# Minibinder design review: a Streptomyces TetR family protein

The target was the TetR family transcriptional regulator C-terminal domain-containing protein from Streptomyces.

Target sequence: MDSFAALHQWADSYIASQDMLRGGCTFGSLAAEVVKAEPSHRDAVADGFERWQALFRRGLSKMRERGELRPEADPAALAHLLTAAFQGGALLDQAAEDSTPLRDALYGALAYIESLAVEG

Starting minibinder: GSLSKEEVKRIVDEIIEEALEELKKFGLTPDQEQILLMQRVASLISRRMKDATLDNKGIAIEFLMEFLERLEEQQ

Structure prediction before any mutation:
């Protein structure tokens, strides 16, 4: 996940996969039920979210190291943004049975990340 | 009764294999696949609870915890 193209491909694939995902819980929703039922599982659930954030953060850090993002870009903050966008967008998609809210959230996050690109 | 550890592992294997088969059509890199895999596995766990008319959140917890443990072992 270390290029704008890879981020867009992932987002497009995630949006396209929503027909498969509807009818079941998002990871966030299932994880919330797990922690509610057994609070001792909180650390394992948090580690699950961190795996997503680490994949985004690592890729974005490499992009910044290569000079593709401005030095002030914060990979950790951008990873939080992406994770919130696709979890929250998936929730709205399920509620509406329509991918528009998810697409808007993901492309909004990607547009913000691209605004931090080094213009060539 | 409750499911044995062997049965949990077998069911989680089936869920992961189903998710990976469905994701093949997207041509994903390993990193991209891992993100979608976690979301798809969660969806399949929740659907199995509905289809089996299970009211037992304990079984869903066992499946999710087994899956997360495997992701940790891949590090």

All structures and binding effects here were computed, and only experiments could confirm them.

## 1. D31F/A42M/R47N

In the starting design, the first template, D31 rested against target L55, A42 against target F27 and R47 against target G23. The three mutations probably left the binder holding the target less tightly. The variant could not be placed reliably, so no contact explained the loss.

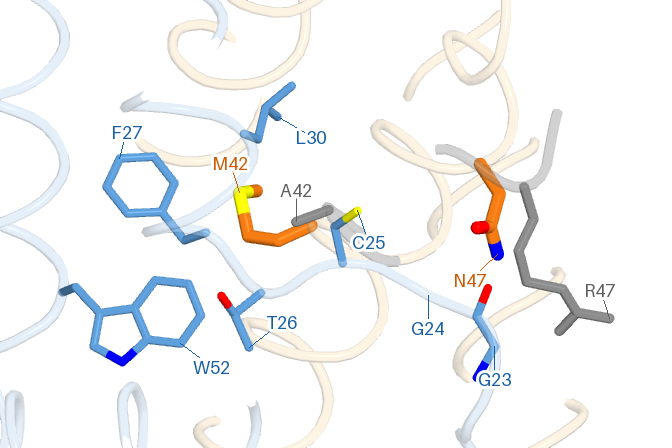
A42M and R47N near target G23, F27 and W52, with old side chains gray, new ones orange and target residues blue. Here and below, any dashes link polar atoms that lie close in one sampled model; the text goes by what most predictions agree on, which may be fewer bonds.

## 2. Q34E/K50I/L64Q

Binder Q34 touched target L55, K50 grazed target G23, and L64 lay against target F27, L30 and V34. With these mutations applied, binding was predicted to weaken. The binding mode was again uncertain, though a polar glutamine may have suited L64's hydrophobic surroundings poorly.

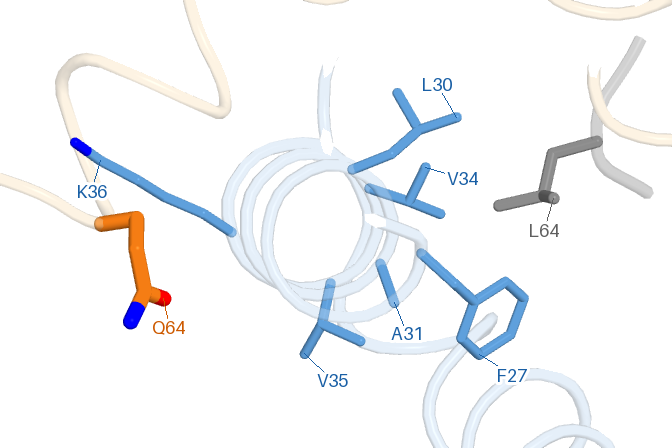
L64Q near target F27, L30 and V34, with the variant laid onto the earlier pose.

## 3. K50Q/E72K

Binder K50 and E72 only brushed target G23 and R51, respectively. In this variant, the predicted interaction was roughly preserved. Both replacements remained marginal, which probably explained the tolerance. The template was kept.

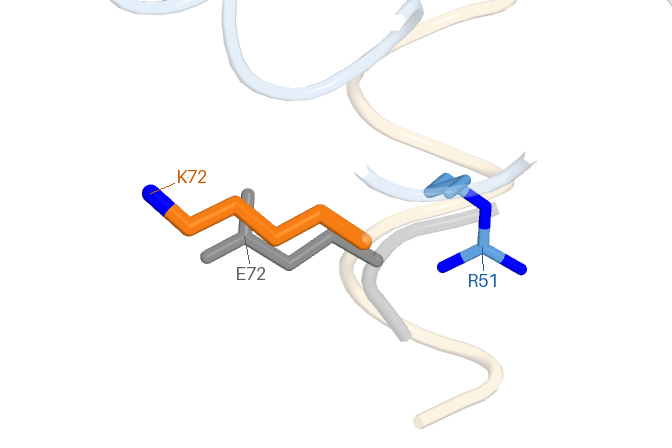
E72K beside target R51.

## 4. G27T/R47Q/E72K

The backbone of binder G27 hydrogen-bonded to target Q9, R47 touched target G23, and E72 skimmed target R51. Computed binding came out about level with the template, which stayed. T27 lost the bond to Q9, while Q47 gained one to the G23 backbone, possibly an even trade. K72 remained peripheral.

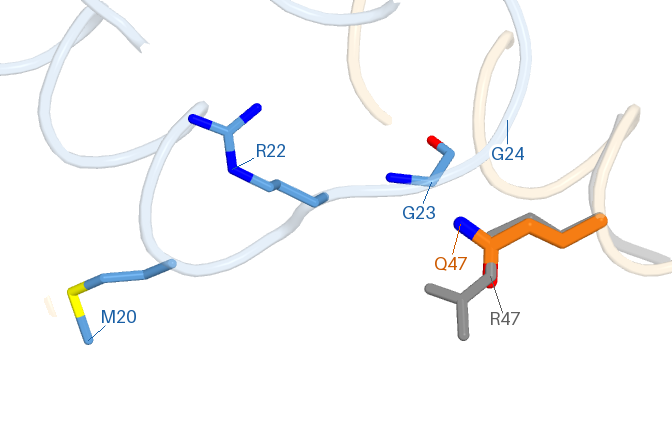
R47Q near target M20, G23 and G24.

## 5. D31K/I45P/E73K

Binder D31 met target L55, I45 met target L30, and E73 hardly reached target R51. The variant's modelled interaction kept about the strength of the template, without replacing it. K31 and P45 retained their partners and K73 had none. The contacts did not explain why a mid-helix proline, or a lysine close to target K62, cost so little.

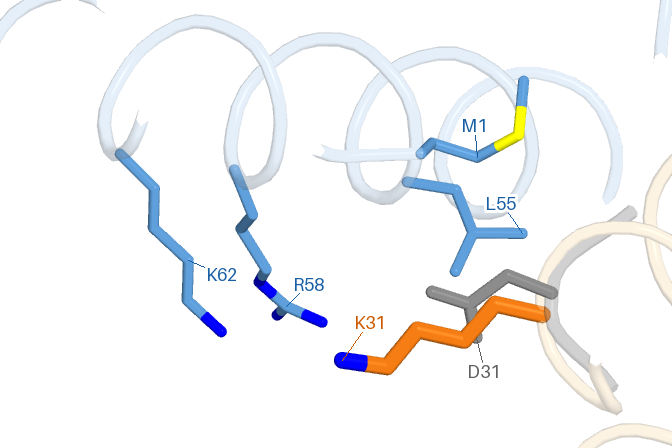
D31K near target M1, L55 and K62.

## 6. Q39L/L68I

Binder Q39 hydrogen-bonded to target Y14, Q87 and the F27 backbone, while L68 leaned on F27. The pair probably made the binder grip more tightly, and the variant became the template. L39 gave up those bonds and nestled against target Y14, W52 and F86, and I68 turned to target R51. Burying leucine among aromatic rings may have helped, although neither mutation was tested alone.

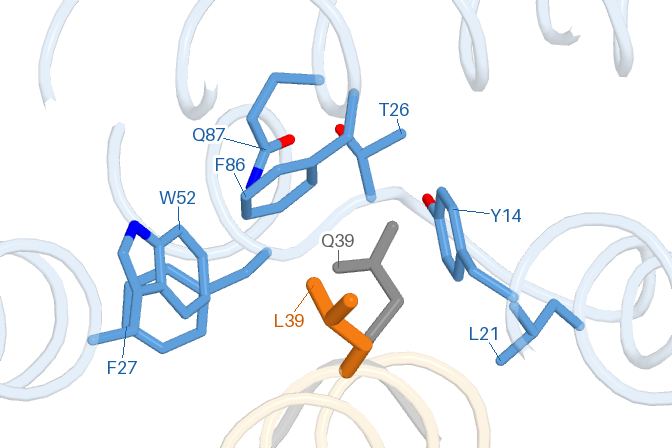
Q39L among target Y14, F27, W52, F86 and Q87.

## 7. D31E/L39I

Binder D31 now touched target L55 and hydrogen-bonded to the target's M1 backbone, and L39 sat against target Y14, W52 and F86. With both mutations applied, binding was expected to persist largely unchanged. These conservative replacements kept the same partners, and the template stood.

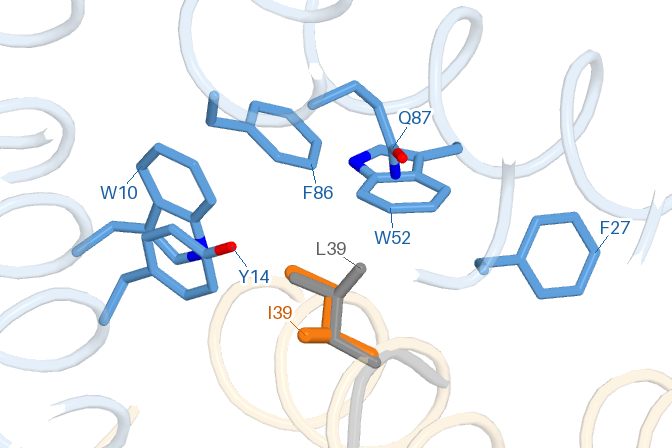
L39I among target Y14, W52 and F86.

## 8. Q32E/I59E/I68L

Binder Q32 touched target M1 and W10 and hydrogen-bonded to target Q9 and the A6 backbone. Binder I59 grazed target H41, and I68 met target R51. In this variant, the predicted interaction was strengthened, and it was carried forward. E32 kept only W10, while E59 and L68 behaved like their predecessors. The gain may have arisen elsewhere, as binder Q34 bonded to R51 and M38 reached target F27. Reversing L68I also suggested that isoleucine was dispensable.

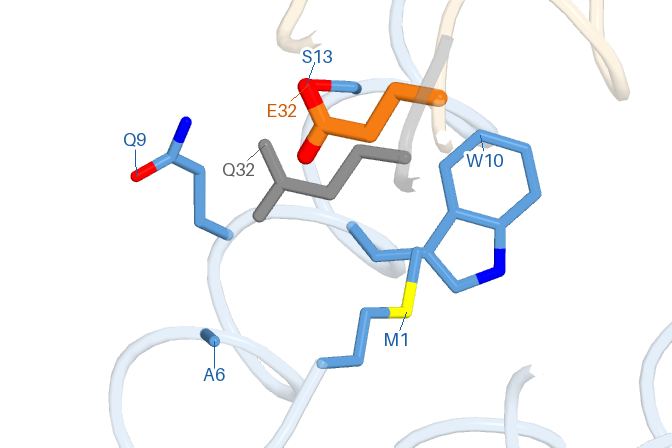
Q32E near target M1, A6, Q9 and W10.

## 9. R47H/E62L

Binder R47 lay along target G23 and G24, while E62 hydrogen-bonded to target H41 and touched target A44. Predicted binding fell sharply against the template. H47 made no lasting contact, and L62 kept A44 but could not bond to H41. Either loss could have mattered, as could the binder's first helix slipping from target M20.

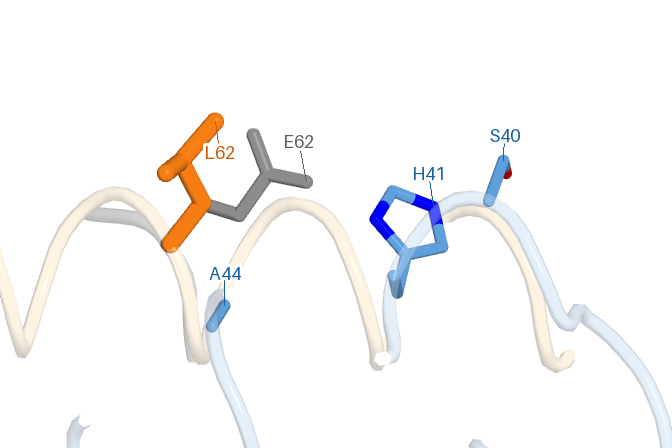
E62L near target S40, H41 and A44.

## 10. L23F/D55E

Binder L23 rested on target M20, and D55 hydrogen-bonded to target H41 beside the like-charged target E38. The modelled interaction lost much of its strength relative to the template. F23 had no stable partner, and binder F26 lost target S17 and M20, so the larger ring may have displaced the first helix. E55 still bonded to H41, with its charge still near E38.

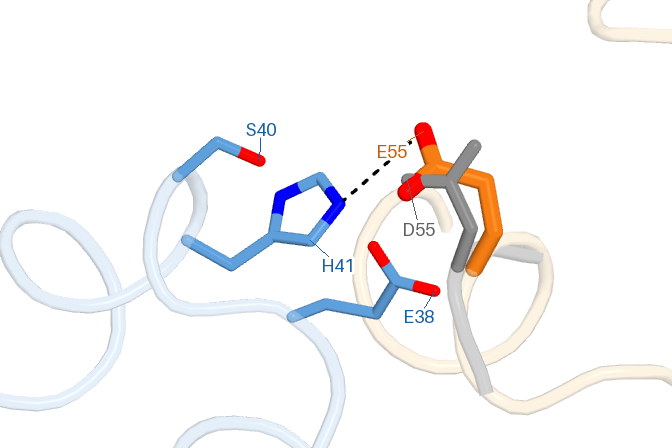
D55E near target E38, S40 and H41.

## 11. E32W/L54N/M65S

Binder E32 touched target W10, L54 touched target E33 and A37, and M65 spanned target F27, A44, D47 and G48. These mutations probably loosened the binder's hold. W32 moved to target L7, N54 kept only A37, and S65 merely skimmed target D47 and R51. Serine was plausibly too short to cover methionine's patch, though its effect was not isolated.

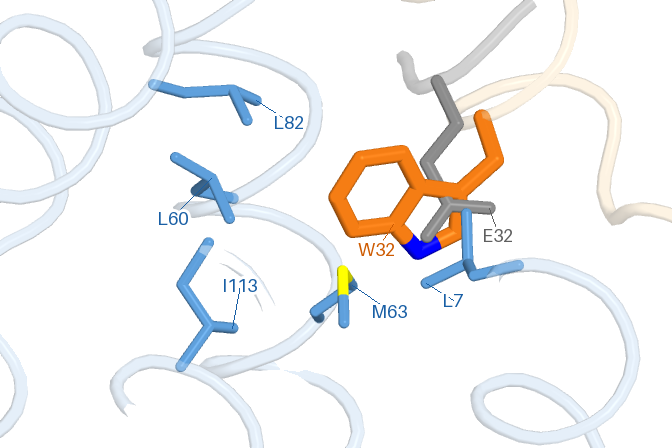
E32W near target L7, L60 and L82, with the old binder laid onto the new pose.

## 12. D31H/E62D

Binder D31 lay against target L55, and E62 engaged target H41 and A44. With this pair applied, binding was predicted to weaken greatly, and no dependable pose emerged. Aspartate may have been too short to reach H41. Alternatively, position 31 may have tolerated flexible chains (lysine, glutamate) better than rings (phenylalanine, histidine).

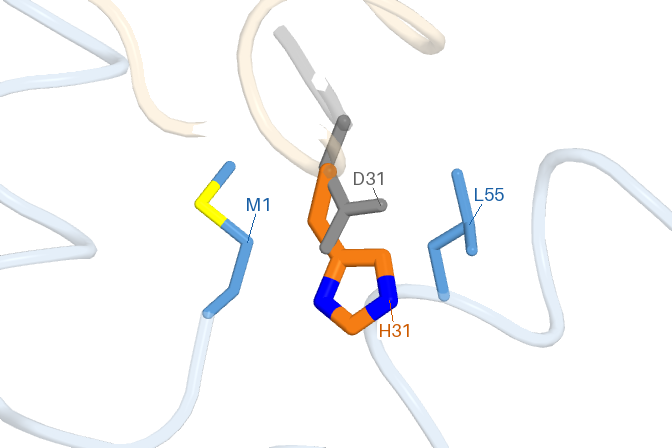
D31H near target M1 and L55.

## 13. L39E/L54P/D55N

Binder L39 contacted target Y14, L21 and W52, L54 contacted target E33 and A37, and D55 bonded to target H41 near target E38. In this variant, the computed interaction was strengthened, making it the template. The pose shifted, and E39 hydrogen-bonded to target Q87 and the F27 backbone, much as the original glutamine had. P54 and N55 made no persistent contact. Restored polar bonds or relief of repulsion with E38 could each have contributed.

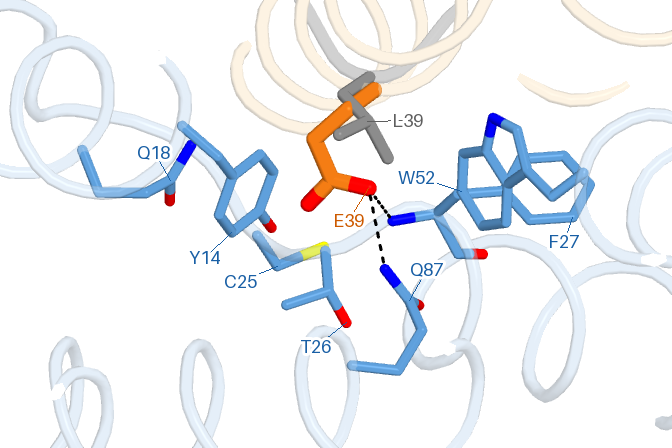
L39E among target Y14, T26, F27 and Q87.

## 14. E22V/Q34E/R47Q

Binder E22 touched target L21, Q34 brushed target R51, W52 and L55, and R47 lined target G23 and G24. Modelled binding went down against the template. V22 moved to target M20, E34 formed a salt bridge with R51, and Q47 kept only G23. Binder R40 lost its bonds to the target's L21 and G23 backbone, which may have outweighed the new ion pair.

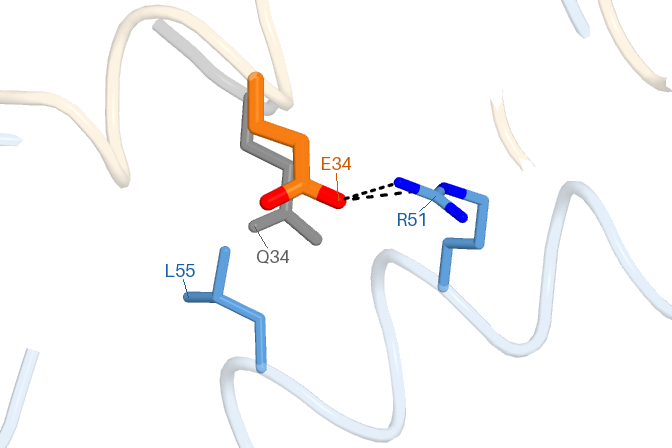
Q34E near target R51 and L55.

## 15. S43M/I61Y

Binder S43 touched target G24 and hydrogen-bonded to the target's C25 backbone, while I61 met target V34. The variant's predicted interaction was far weaker than the template's. M43 spread across target M20, L21, G24 and C25 but lost the bond. Y61 reached target E33, V34 and A37, bonding to the E33 backbone. Despite the wider contact, the larger side chains may have crowded the interface.

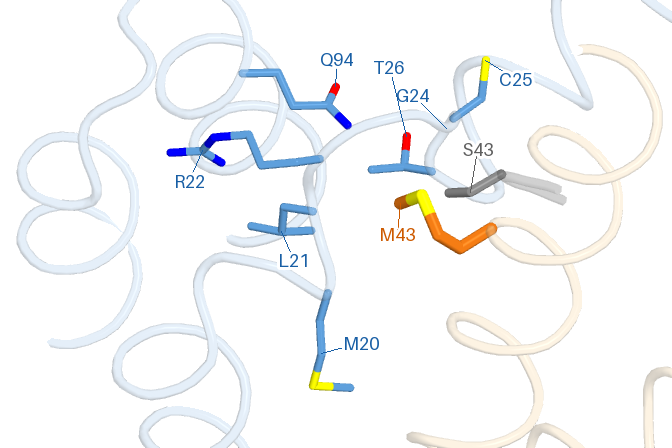
S43M near target M20, L21, G24 and C25.

## 16. R40F/S46D/I61V

Binder R40 hydrogen-bonded to the backbone of target L21 and G23, S46 to that of target C25, and I61 touched target V34. Together the mutations probably left the binder less tightly bound. F40 lay against target S17 and L21, D46 kept the C25 bond, and V61 touched V34 and target E38. An acid beside the target loop or a shorter side chain at 61 may have been costly, but the contacts did not settle it.

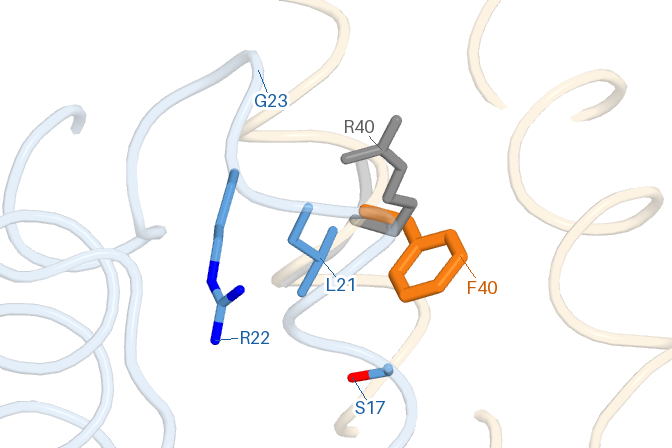
R40F near target S17, L21 and G23.

## 17. E22Y/R40F

Binder E22 touched target L21, and R40 bonded to the backbone of target L21 and G23. With these mutations applied, binding was predicted to strengthen, and the variant became the template. The pose shifted, with Y22 on target M20 and F40 against target S17, M20 and L21. The rings plausibly covered this largely nonpolar patch together. Given trial 16, R40F's value may have depended on its accompanying mutations.

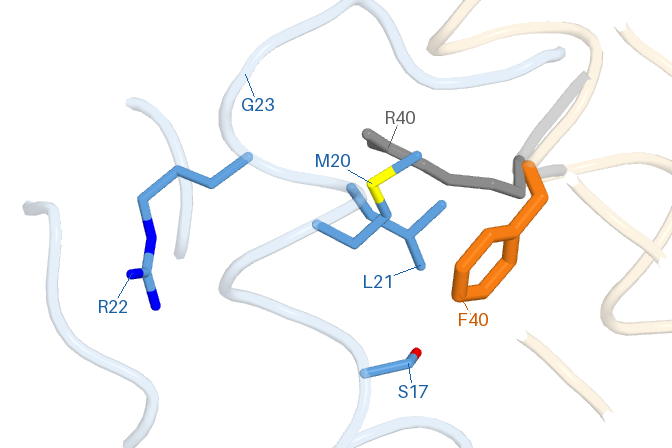
R40F near target S17, M20 and L21.

## The final design

The trial 17 variant was the best overall, with a confidently modelled interface and far stronger predicted binding than the start. It carried E22Y/Q32E/Q39E/R40F/L54P/D55N/I59E.

Final minibinder: GSLSKEEVKRIVDEIIEEALEYLKKFGLTPDEEQILLMEFVASLISRRMKDATPNNKGEAIEFLMEFLERLEEQQ

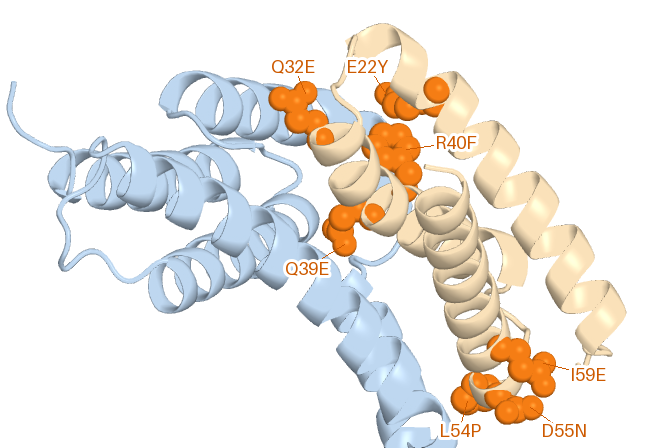
The final complex, with the target pale blue, the binder pale orange and side chains that differ from the start as orange spheres.

## What the predictions favor

The binder's second helix carried the modelled interface, with hydrophobic I35 and M38 against the target surface formed by W10, F27, W52 and L55. Neither was mutated. Binder position 39 accepted leucine or isoleucine, but the best design used glutamate to hydrogen-bond to target Y14, Q87 and the F27 backbone. Aromatic residues at binder 22 and 40 were favored as a pair over target M20 and L21, and small serines at 43 and 46 bonded to the target's L21 and C25 backbone.

On the third helix, the predictions favored keeping I61 and M65 against target F27, keeping L64 hydrophobic, retaining E62 for target H41, and placing a neutral residue at 55 beside target E38.

The changes to avoid were rings at binder 23, 31, 32, 47 or 61, bulk at 43, glutamate at 34, serine at 65 and replacement of E62. Each appeared only alongside other mutations, so these remain provisional cautions.